Designing a minibinder against peptide deformylase

A proline, its ring offering a small nonpolar surface to pack against, sits in a helix near the C-terminus of peptide deformylase from Actinomycetota. Together with nearby leucines and aspartates, it forms the site addressed here by a helical minibinder of 67 residues. All the structures and outcomes that follow are computed predictions, and none comes from an experiment.

The target: MSLLEVVTLPGEILSRKASQIAEIDDQIRDLAASMVELMYNSPGCVGLAANQVGRSESLFVLDVSSHKKTTTGHGLVVMLNPELIHVSDLETMREGCMSVPDLTGDVKRARSIVVRGQDLTGQAAVFETDGFEARAFQHEIDHLNGLLFIDRVDSPSGLHQRRRYL

The starting binder: RRLTEEELEAIIEDEEFSRRYPILKSLIEAADRGDESAMREYKRIMGKLTSAELLAVVLLMEEEAAR

The two are predicted to dock like this:
């Protein structure tokens, strides 16, 4: 079924670590395609992790090209089994997430990262990225580790009422 | 998403929420001062709330701080 729905707090799967993908089959390809479709059909959404749609696979999709402050980027990214291998230059910025529909938070993340994983063909993929795209990668990788942006807020006073996006 | 004032009022007036709120407020204030064990306990409880309930905690604390 290609129709996916977003899981919101307190959905248990949001706090589980994703399972590594050993074999890329049609189910994984179909899941990725459905996640991409959901991401593009969701106003303001630049990334989506599999556990946000009720799946346990270590997979996310991301495209920050619609974001006004993005100066560079890799366009549509579909990444399996991602791992951050380098981070630097911490910066605090406001984040929101469809799985936490009522709040935003001030989250400290690296401005520059190197991340590795695999693409849908199973080939190794390595991204060096910065800025908003780097933040989006870290946000999605956190989902796959069972973490939400609210877990990263340095102080609970850094949680705020979400302004309307739609 | 948008929450209605009625939904927020129902959460705030709930007996269970009213009993837990002072405890959550104390944990949040301690975590804001750097108490790591308060932060851990706050995060444990936070994961069991709906986002609407968590927003209600934030709004109540903001309202009280504005006095």
């Amino acid at each position: 079924m290609s129709l996916l729905e977003v899981v919101t707090l307190p959905g248990e799967i949001l706090s589980r670590k994703a399972s590594q993908i050993a074999e890329i089959d049609d189910q994984i390809r179909d899941l990725a395609a459905s996640m991409v479709e959901l991401m593009y059909n969701s106003p303001g959404c630049v990334g989506l992790a599999a556990n946000q749609v009720g799946r346990s696979e270590s997979l996310f999709v991301l495209d920050v090209s619609s974001h006004k402050k993005t100066t560079t980027g890799h366009g549509l990214v579909v990444m399996l089994n991602p791992e951050l291998i380098h981070v630097s230059d911490l910066e605090t910025m406001r984040e929101g997430c469809m799985s936490v529909p009522d709040l935003t938070g001030d989250v400290k993340r690296a401005r520059s990262i190197v991340v590795r994983g695999q693409d849908l063909t199973g080939q190794a993929a390595v991204f060096e990225t910065d800025g908003f795209e780097a933040r989006a990668f870290q946000h999605e990788i956190d989902h796959l580790n069972g973490l939400l942006f609210i877990d990263r807020v340095d102080s609970p006073s850094g949680l705020h009422q979400r302004r309307r996006y739609l | 998403r948008r929450l209605t004032e009625e939904e927020l009022e129902a959460i705030i007036e709930d007996e269970e929420f009213s009993r837990r709120y002072p405890i959550l407020k104390s944990l949040i204030e301690a975590a804001d001062r750097g108490d790591e064990s308060a932060m851990r306990e706050y995060k444990r409880i936070m994961g069991k709330l709906t986002s609407a309930e968590l927003l209600a905690v934030v709004l109540l604390m903001e309202e009280e701080a504005a006095r």

Each variant is made from the working design, the best so far, and compared with it. Mutations always refer to the binder.

What happens with R1K/L49A/L59E? The variant is a far poorer predicted binder. Originally, loop residue Arg1 grazes the target's Asp102, loop residue Leu49 its Leu9 and Pro10, and Leu59 in helix 4 its Gln161. The variant cannot be placed reliably on the target, and such faint contacts do not explain why.

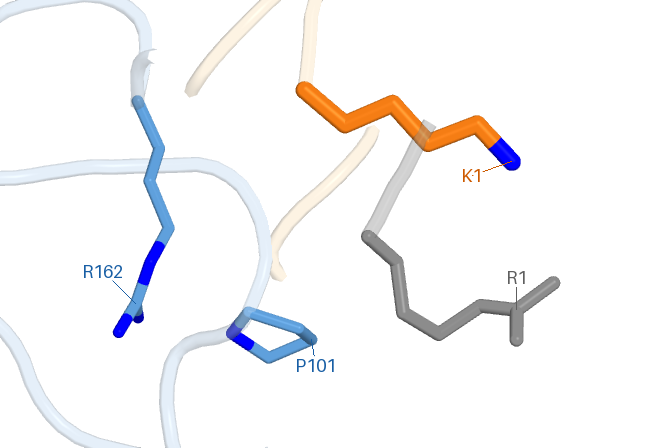
R1K laid onto the earlier pose near target Pro101 and Arg162, with the old side chain gray, the new one orange and target residues blue. In every panel, a dashed line is a polar contact in that particular model; a bond that most other predictions lack is treated as absent in the text.

How does L3Q/A31G fare? It is predicted to boost binding and becomes the working design. Gln3, in the opening loop, rests against the target's Asp102 as leucine did, while Gly31 in helix 2 gives up alanine's contact with target Pro156. The binder's Tyr42 gains a hydrogen bond to the backbone of target Asp154, and its Met46 leaves target Ile150. The helices may settle differently, but neither mutation can be credited alone.

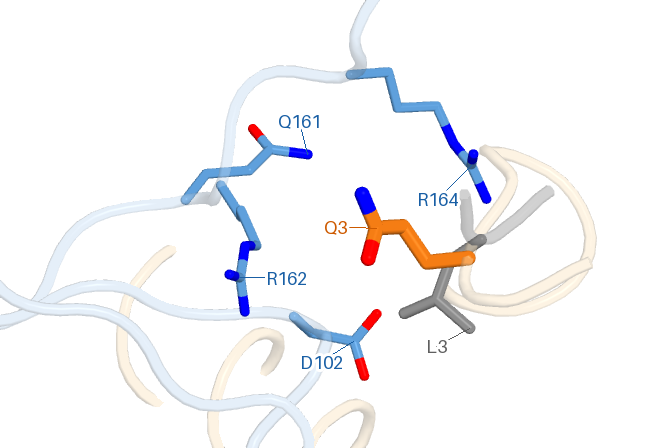
L3Q beside target Asp102, Gln161, Arg162 and Arg164.

What comes of R2Q/G47R? This is a better predicted binder, and both mutations are carried forward. Gln2 loses a faint contact with the target's Arg164. In helix 3, Gly47 only brushes target Leu9 and Pro10, whereas Arg47 hydrogen-bonds to the target's Ser15 and the backbones of Leu14 and Gly146, lies against Leu148, Ile150 and Asp151, and forms a salt bridge with Asp151. Its long stem and charged tip plausibly drive the gain, though it is not tested alone. The binder's Met46 also returns to Ile150, and Tyr42 loses its new hydrogen bond.

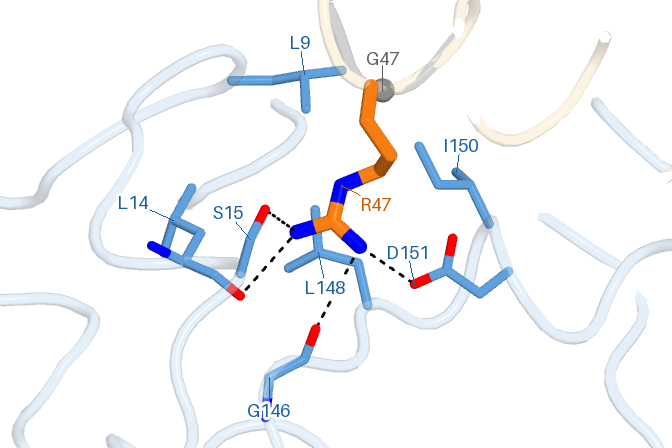
G47R among target Leu14, Ser15, Gly146, Leu148, Ile150 and Asp151.

And R47N/L54Y? The pair is predicted to diminish binding greatly. The short, neutral Asn47 offers just a hydrogen bond to the target's Asp151. In helix 4, Leu54 meets target Leu103, Ile150 and Leu159, but Tyr54 keeps only Leu103, and the binder's Val58 also leaves Leu159. New contacts from binder Asp32 to target Pro156 and Ser157 apparently cannot compensate.

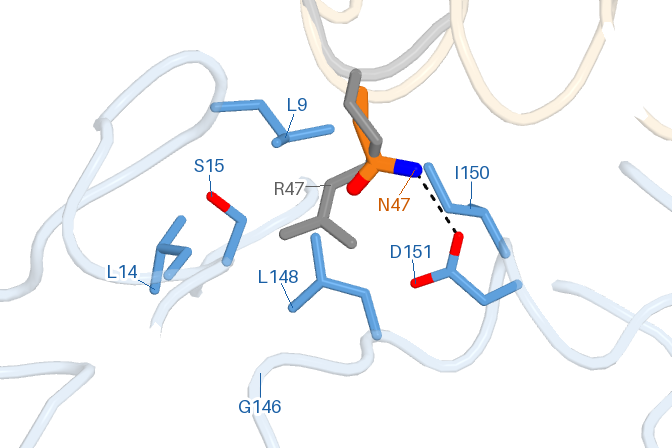
R47N among target Leu14, Ser15, Gly146, Leu148 and Asp151.

What does S51L/L54W do? Predicted binding falls steeply, and no dependable pose emerges. In the working design, Ser51 of helix 4 nestles against the target's Val100, Pro101 and Asp102 and hydrogen-bonds to the aspartate. Leucine's side chain cannot make that bond, and either enlarged residue may crowd the helix away from the target.

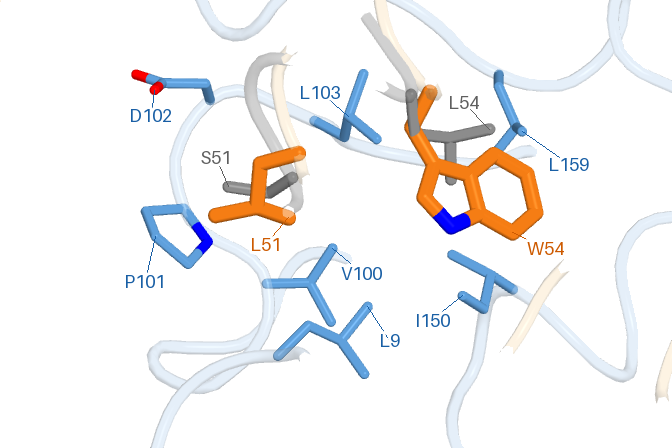
S51L/L54W beside target Val100, Pro101, Asp102, Leu103, Ile150 and Leu159.

Where does T4S/G31A/R47T lead? To a much poorer predicted binder. Loop residue Ser4 loses a slight touch on the target's Gln161, and the restored Ala31 finds no lasting partner. Thr47 merely skims target Leu9, Pro10 and Asp151, so losing the arginine's network is the likeliest cause.

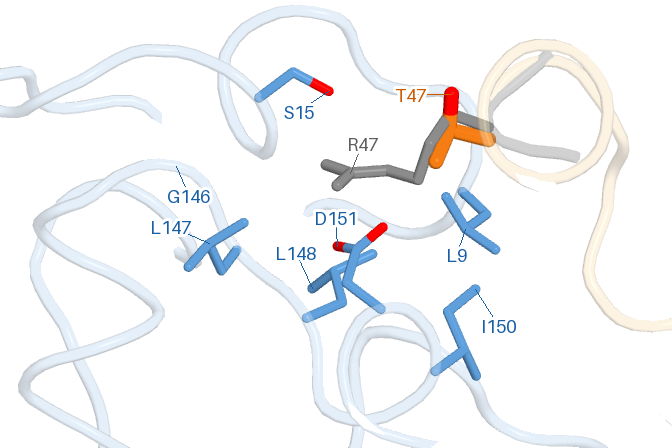
R47T near target Leu9, Ser15, Gly146, Leu148 and Asp151.

How about M46N/R47Y? It is predicted to diminish binding. Tyr47 lies against the target's Leu9, Ser15, Leu148 and Asp151 and hydrogen-bonds to Asp151 and the Leu148 backbone, but it has no charge for a salt bridge. Next door in helix 3, Met46's packing against target Ile150 and Asp151 gives way to glancing contacts from the smaller, polar Asn46. The binder's Leu54 also parts from target Leu159.

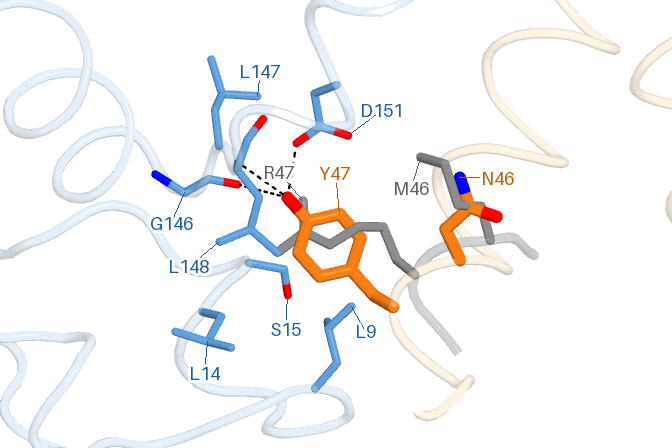
M46N/R47Y near target Leu9, Ser15, Leu148 and Asp151.

What if the pairing is R47Y/V58F? This is a far poorer predicted binder than the working design. Tyr47 behaves as before. In helix 4, Phe58 keeps valine's contact with the target's Leu159 and adds Pro156, while binder Leu54 again loses Leu159. The added ring may fit awkwardly, though the contacts do not explain the size of the drop.

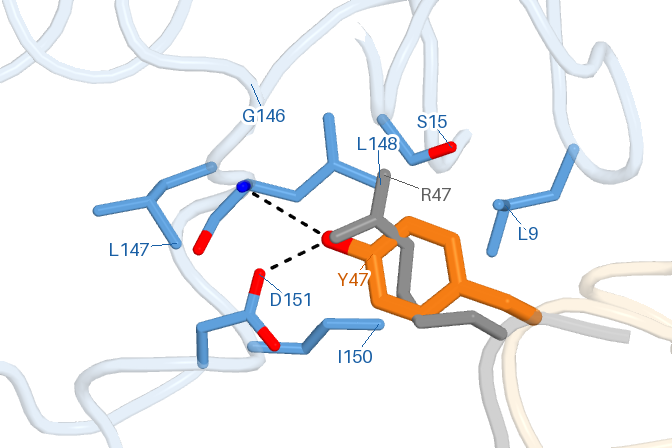
R47Y near target Leu9, Ser15, Leu148, Ile150 and Asp151.

What follows from R47H/L49G/V58E? A large loss in predicted binding. His47 packs only against the target's Leu9, Gly49 has no stable contact, and Glu58 trades valine's nonpolar contact with target Leu159 for a brush with Gln161 and Arg164. The whole binder shifts, and its Ser51 loses target Val100, Pro101 and the hydrogen bond to Asp102, although binder Met39 and Lys43 pick up target Ser155 and Val153, respectively.

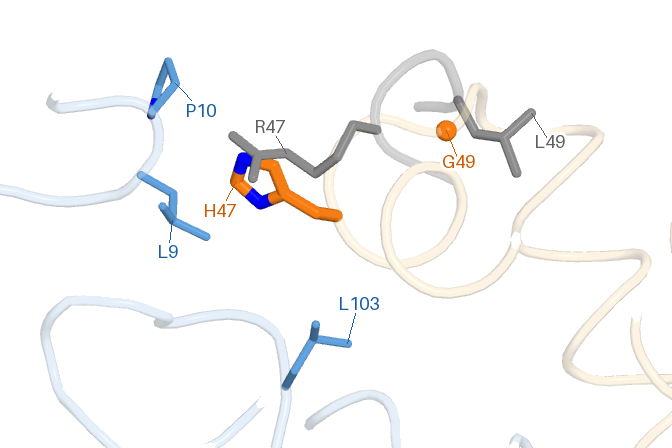
R47H/L49G near target Leu9, Pro10 and Leu103, with the old binder laid onto the new pose.

How does D32S/L54F compare? It is a poorer predicted binder. Ser32 in helix 2, like the aspartate it replaces, only grazes the target around Ser155. Phe54 keeps leucine's target partners, Leu103, Ile150 and Leu159, but binder Arg47 packs less closely against target Asp151. Shape may therefore matter at position 54 as well as hydrophobicity.

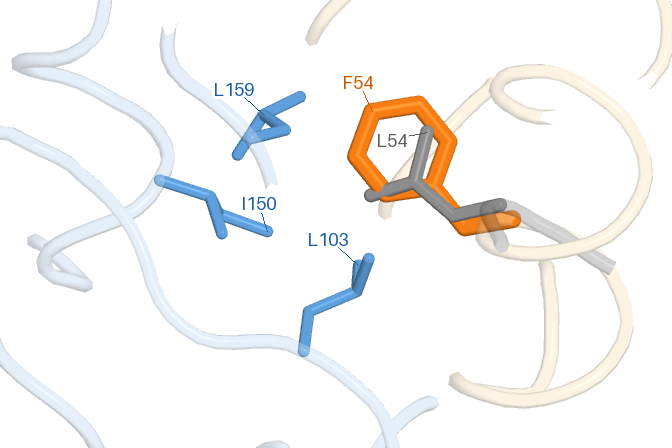
L54F against target Leu103, Ile150 and Leu159.

What is the effect of K43N/L49E? It is predicted to diminish binding sharply. Lys43 in helix 3 hydrogen-bonds to the backbone of the target's Asp151, a bond the shorter Asn43 does not make. Glu49 stays at the fringe near target Leu9 and Pro10. Binder Arg47 loses its bond to target Leu14 and its packing against Asp151, and binder Leu54 leaves Leu159. These losses seem to outweigh gains around target Ser155 and Ser157.

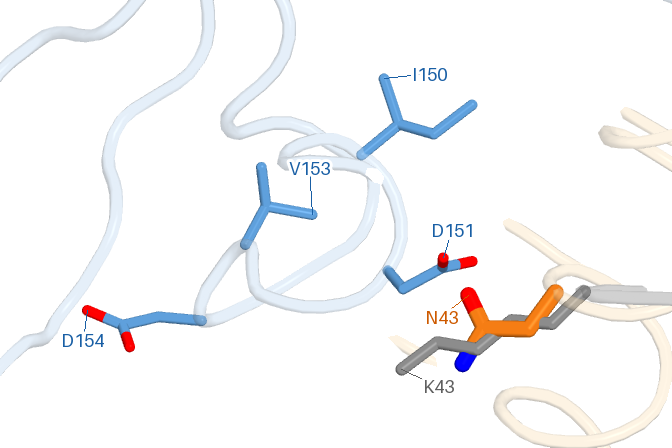
K43N beside target Ile150, Asp151, Val153 and Asp154.

And M46L/L49K/E62K? The result is a much poorer predicted binder. Leu46 holds the target's Ile150 but not Asp151, Lys49 remains peripheral, and Lys62 in helix 4 swaps a faint contact with target Leu159 for a hydrogen bond to His160. Binder Arg47 and Leu54 lose packing against Asp151 and Leu159, respectively, which may cost more than the new bond returns.

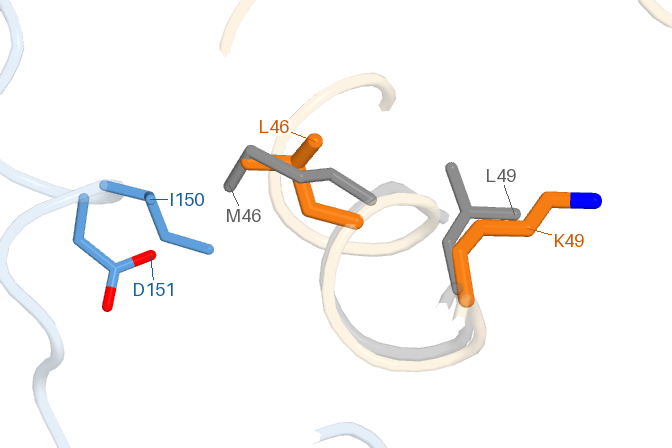
M46L/L49K with target Ile150 and Asp151.

What does L49W/L59T bring? Predicted binding drops a long way. Despite its size, Trp49 only skims the target's Leu9 and Pro10, and Thr59 loses a light touch on its Gln161. Binder Arg47 and Leu54 loosen as in the previous variant, suggesting an indirect effect on how the helices sit.

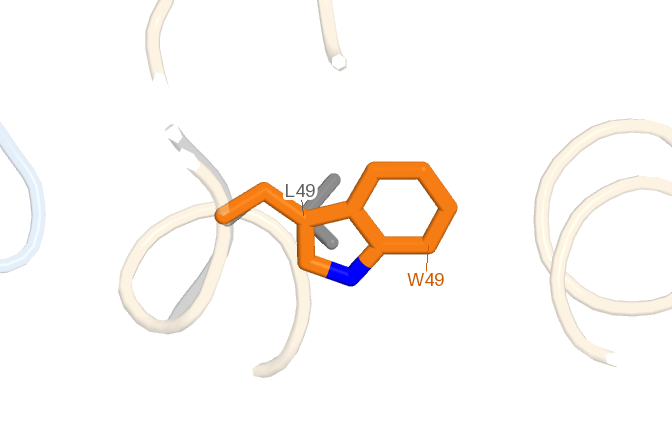
L49W, with no target residue near enough to be drawn.

How does I28G/K43Y/R47Q turn out? It is a far poorer predicted binder. Gly28 in helix 2 gives up most of isoleucine's contact with the target's Pro156. Tyr43 lies against target Ile150 and Asp151, with its hydrogen bond moved to the Val153 backbone, while Gln47 reduces the arginine's network to a hydrogen bond with Asp151. Several losses probably add up.

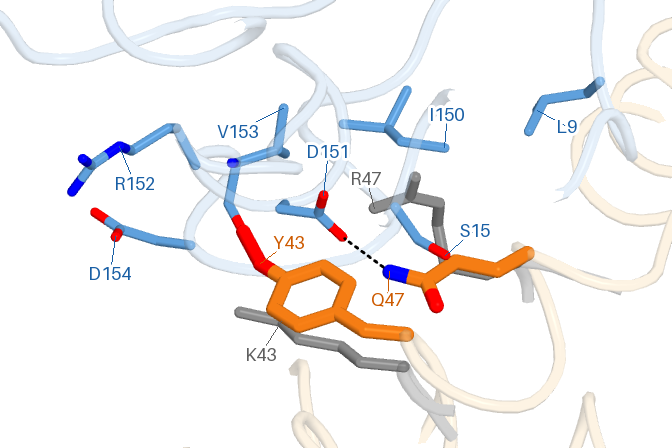
K43Y/R47Q near target Ser15, Ile150, Asp151 and Val153.

What comes of I28L/S51V/L54M? Predicted binding is greatly diminished, and the variant has no trustworthy pose. Ile28, which packs against the target's Pro156, and Leu54, which covers a nonpolar patch, give way to chemically similar residues, but valine removes the hydroxyl that Ser51 offers target Asp102. That makes position 51 a suspect, though it never changes without position 54.

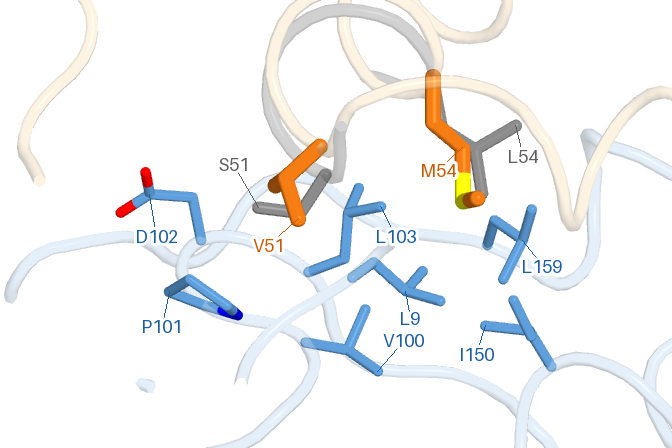
S51V/L54M beside target Val100, Pro101, Asp102, Leu103, Ile150 and Leu159.

What happens with D32N/M39L/K48G? Together these mutations are predicted to boost binding, and they join the working design. Where Asp32 grazes the target's Asp154 and Ser155, Asn32 packs against Pro156 and hydrogen-bonds to the Ser157 backbone. Removing a negative charge near Asp154 may help, but the earlier Ser32 does that too, so the new contacts seem the likelier benefit. In helix 3, Leu39 covers target Ser155 and Pro156, whereas methionine rests on Asp154, and Gly48, like lysine, hardly meets target Pro10. Binder Lys43 adds packing and a backbone hydrogen bond at target Val153, and Gln2 reaches target Arg164, though Val58 leaves target Leu159. No mutation's share is isolated.

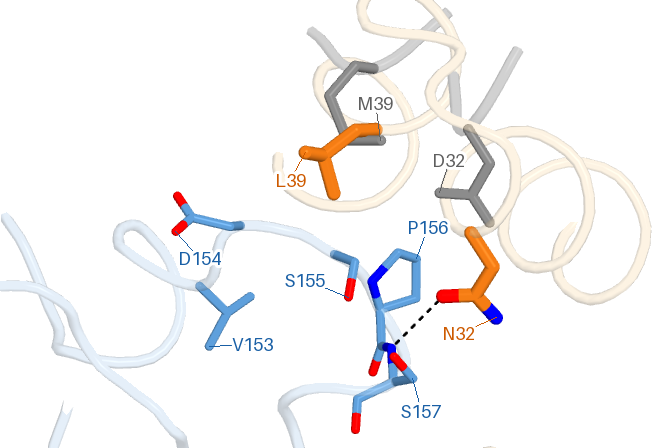
D32N/M39L beside target Val153, Asp154, Ser155, Pro156 and Ser157.

What does N32I/R47Q/L49F do? It gives a far poorer predicted binder. Ile32 meets the target's Ser155 but gives up Pro156 and the bond to Ser157, Gln47 only brushes the arginine's site, and Phe49 stays marginal. Binder Leu39 and Tyr42 also leave Pro156, and new contacts from the binder's Val58 and Met61 apparently cannot make up the difference.

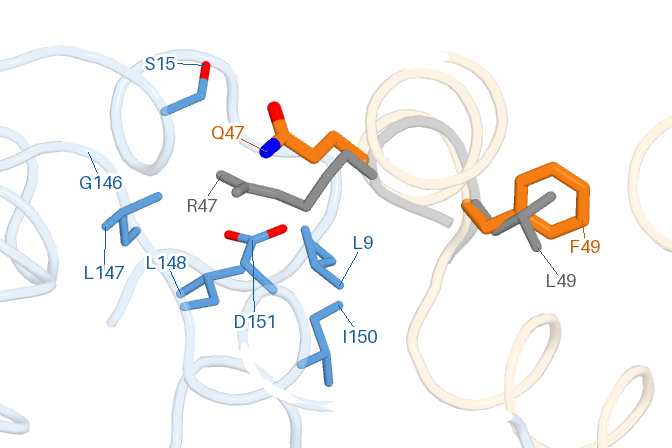
R47Q/L49F near target Leu9, Ser15, Leu148, Ile150 and Asp151.

The best design overall carries R2Q/L3Q/A31G/D32N/M39L/G47R/K48G. It is a far better predicted binder than the start, with a confidently modelled interface.

Its sequence: RQQTEEELEAIIEDEEFSRRYPILKSLIEAGNRGDESALREYKRIMRGLTSAELLAVVLLMEEEAAR

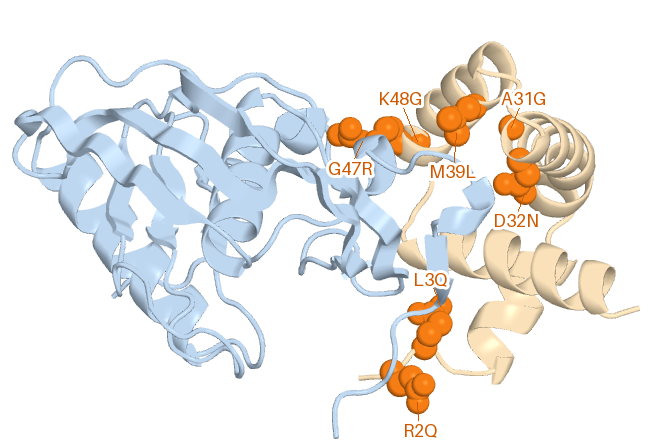
The final complex, with the target pale blue, the binder pale orange and side chains that differ from the start as orange spheres.

The predictions favor arginine at binder position 47, long enough to reach the target's Leu14, Ser15 and Gly146 while pairing with Asp151. Beside it, they favor Lys43 bonding to the target backbone and Met46 covering target Ile150. Around target Pro156 they favor packing from the binder's Ile28, Leu39 and Tyr42, with a neutral Asn32 bonding to the Ser157 backbone. On helix 4, they favor a small, polar Ser51 and the Ala52 backbone at target Asp102, followed by aliphatic Leu54, Leu55, Val58 and Leu59 over target Leu103, Leu159 and Gln161.

They disfavor replacing Arg47, shortening Lys43, making position 51 nonpolar or putting aromatic rings at 54. Every variant that changes Leu49 also fares far worse, although that residue scarcely meets the target. Because the mutations always come in groups, each of these preferences remains an inference.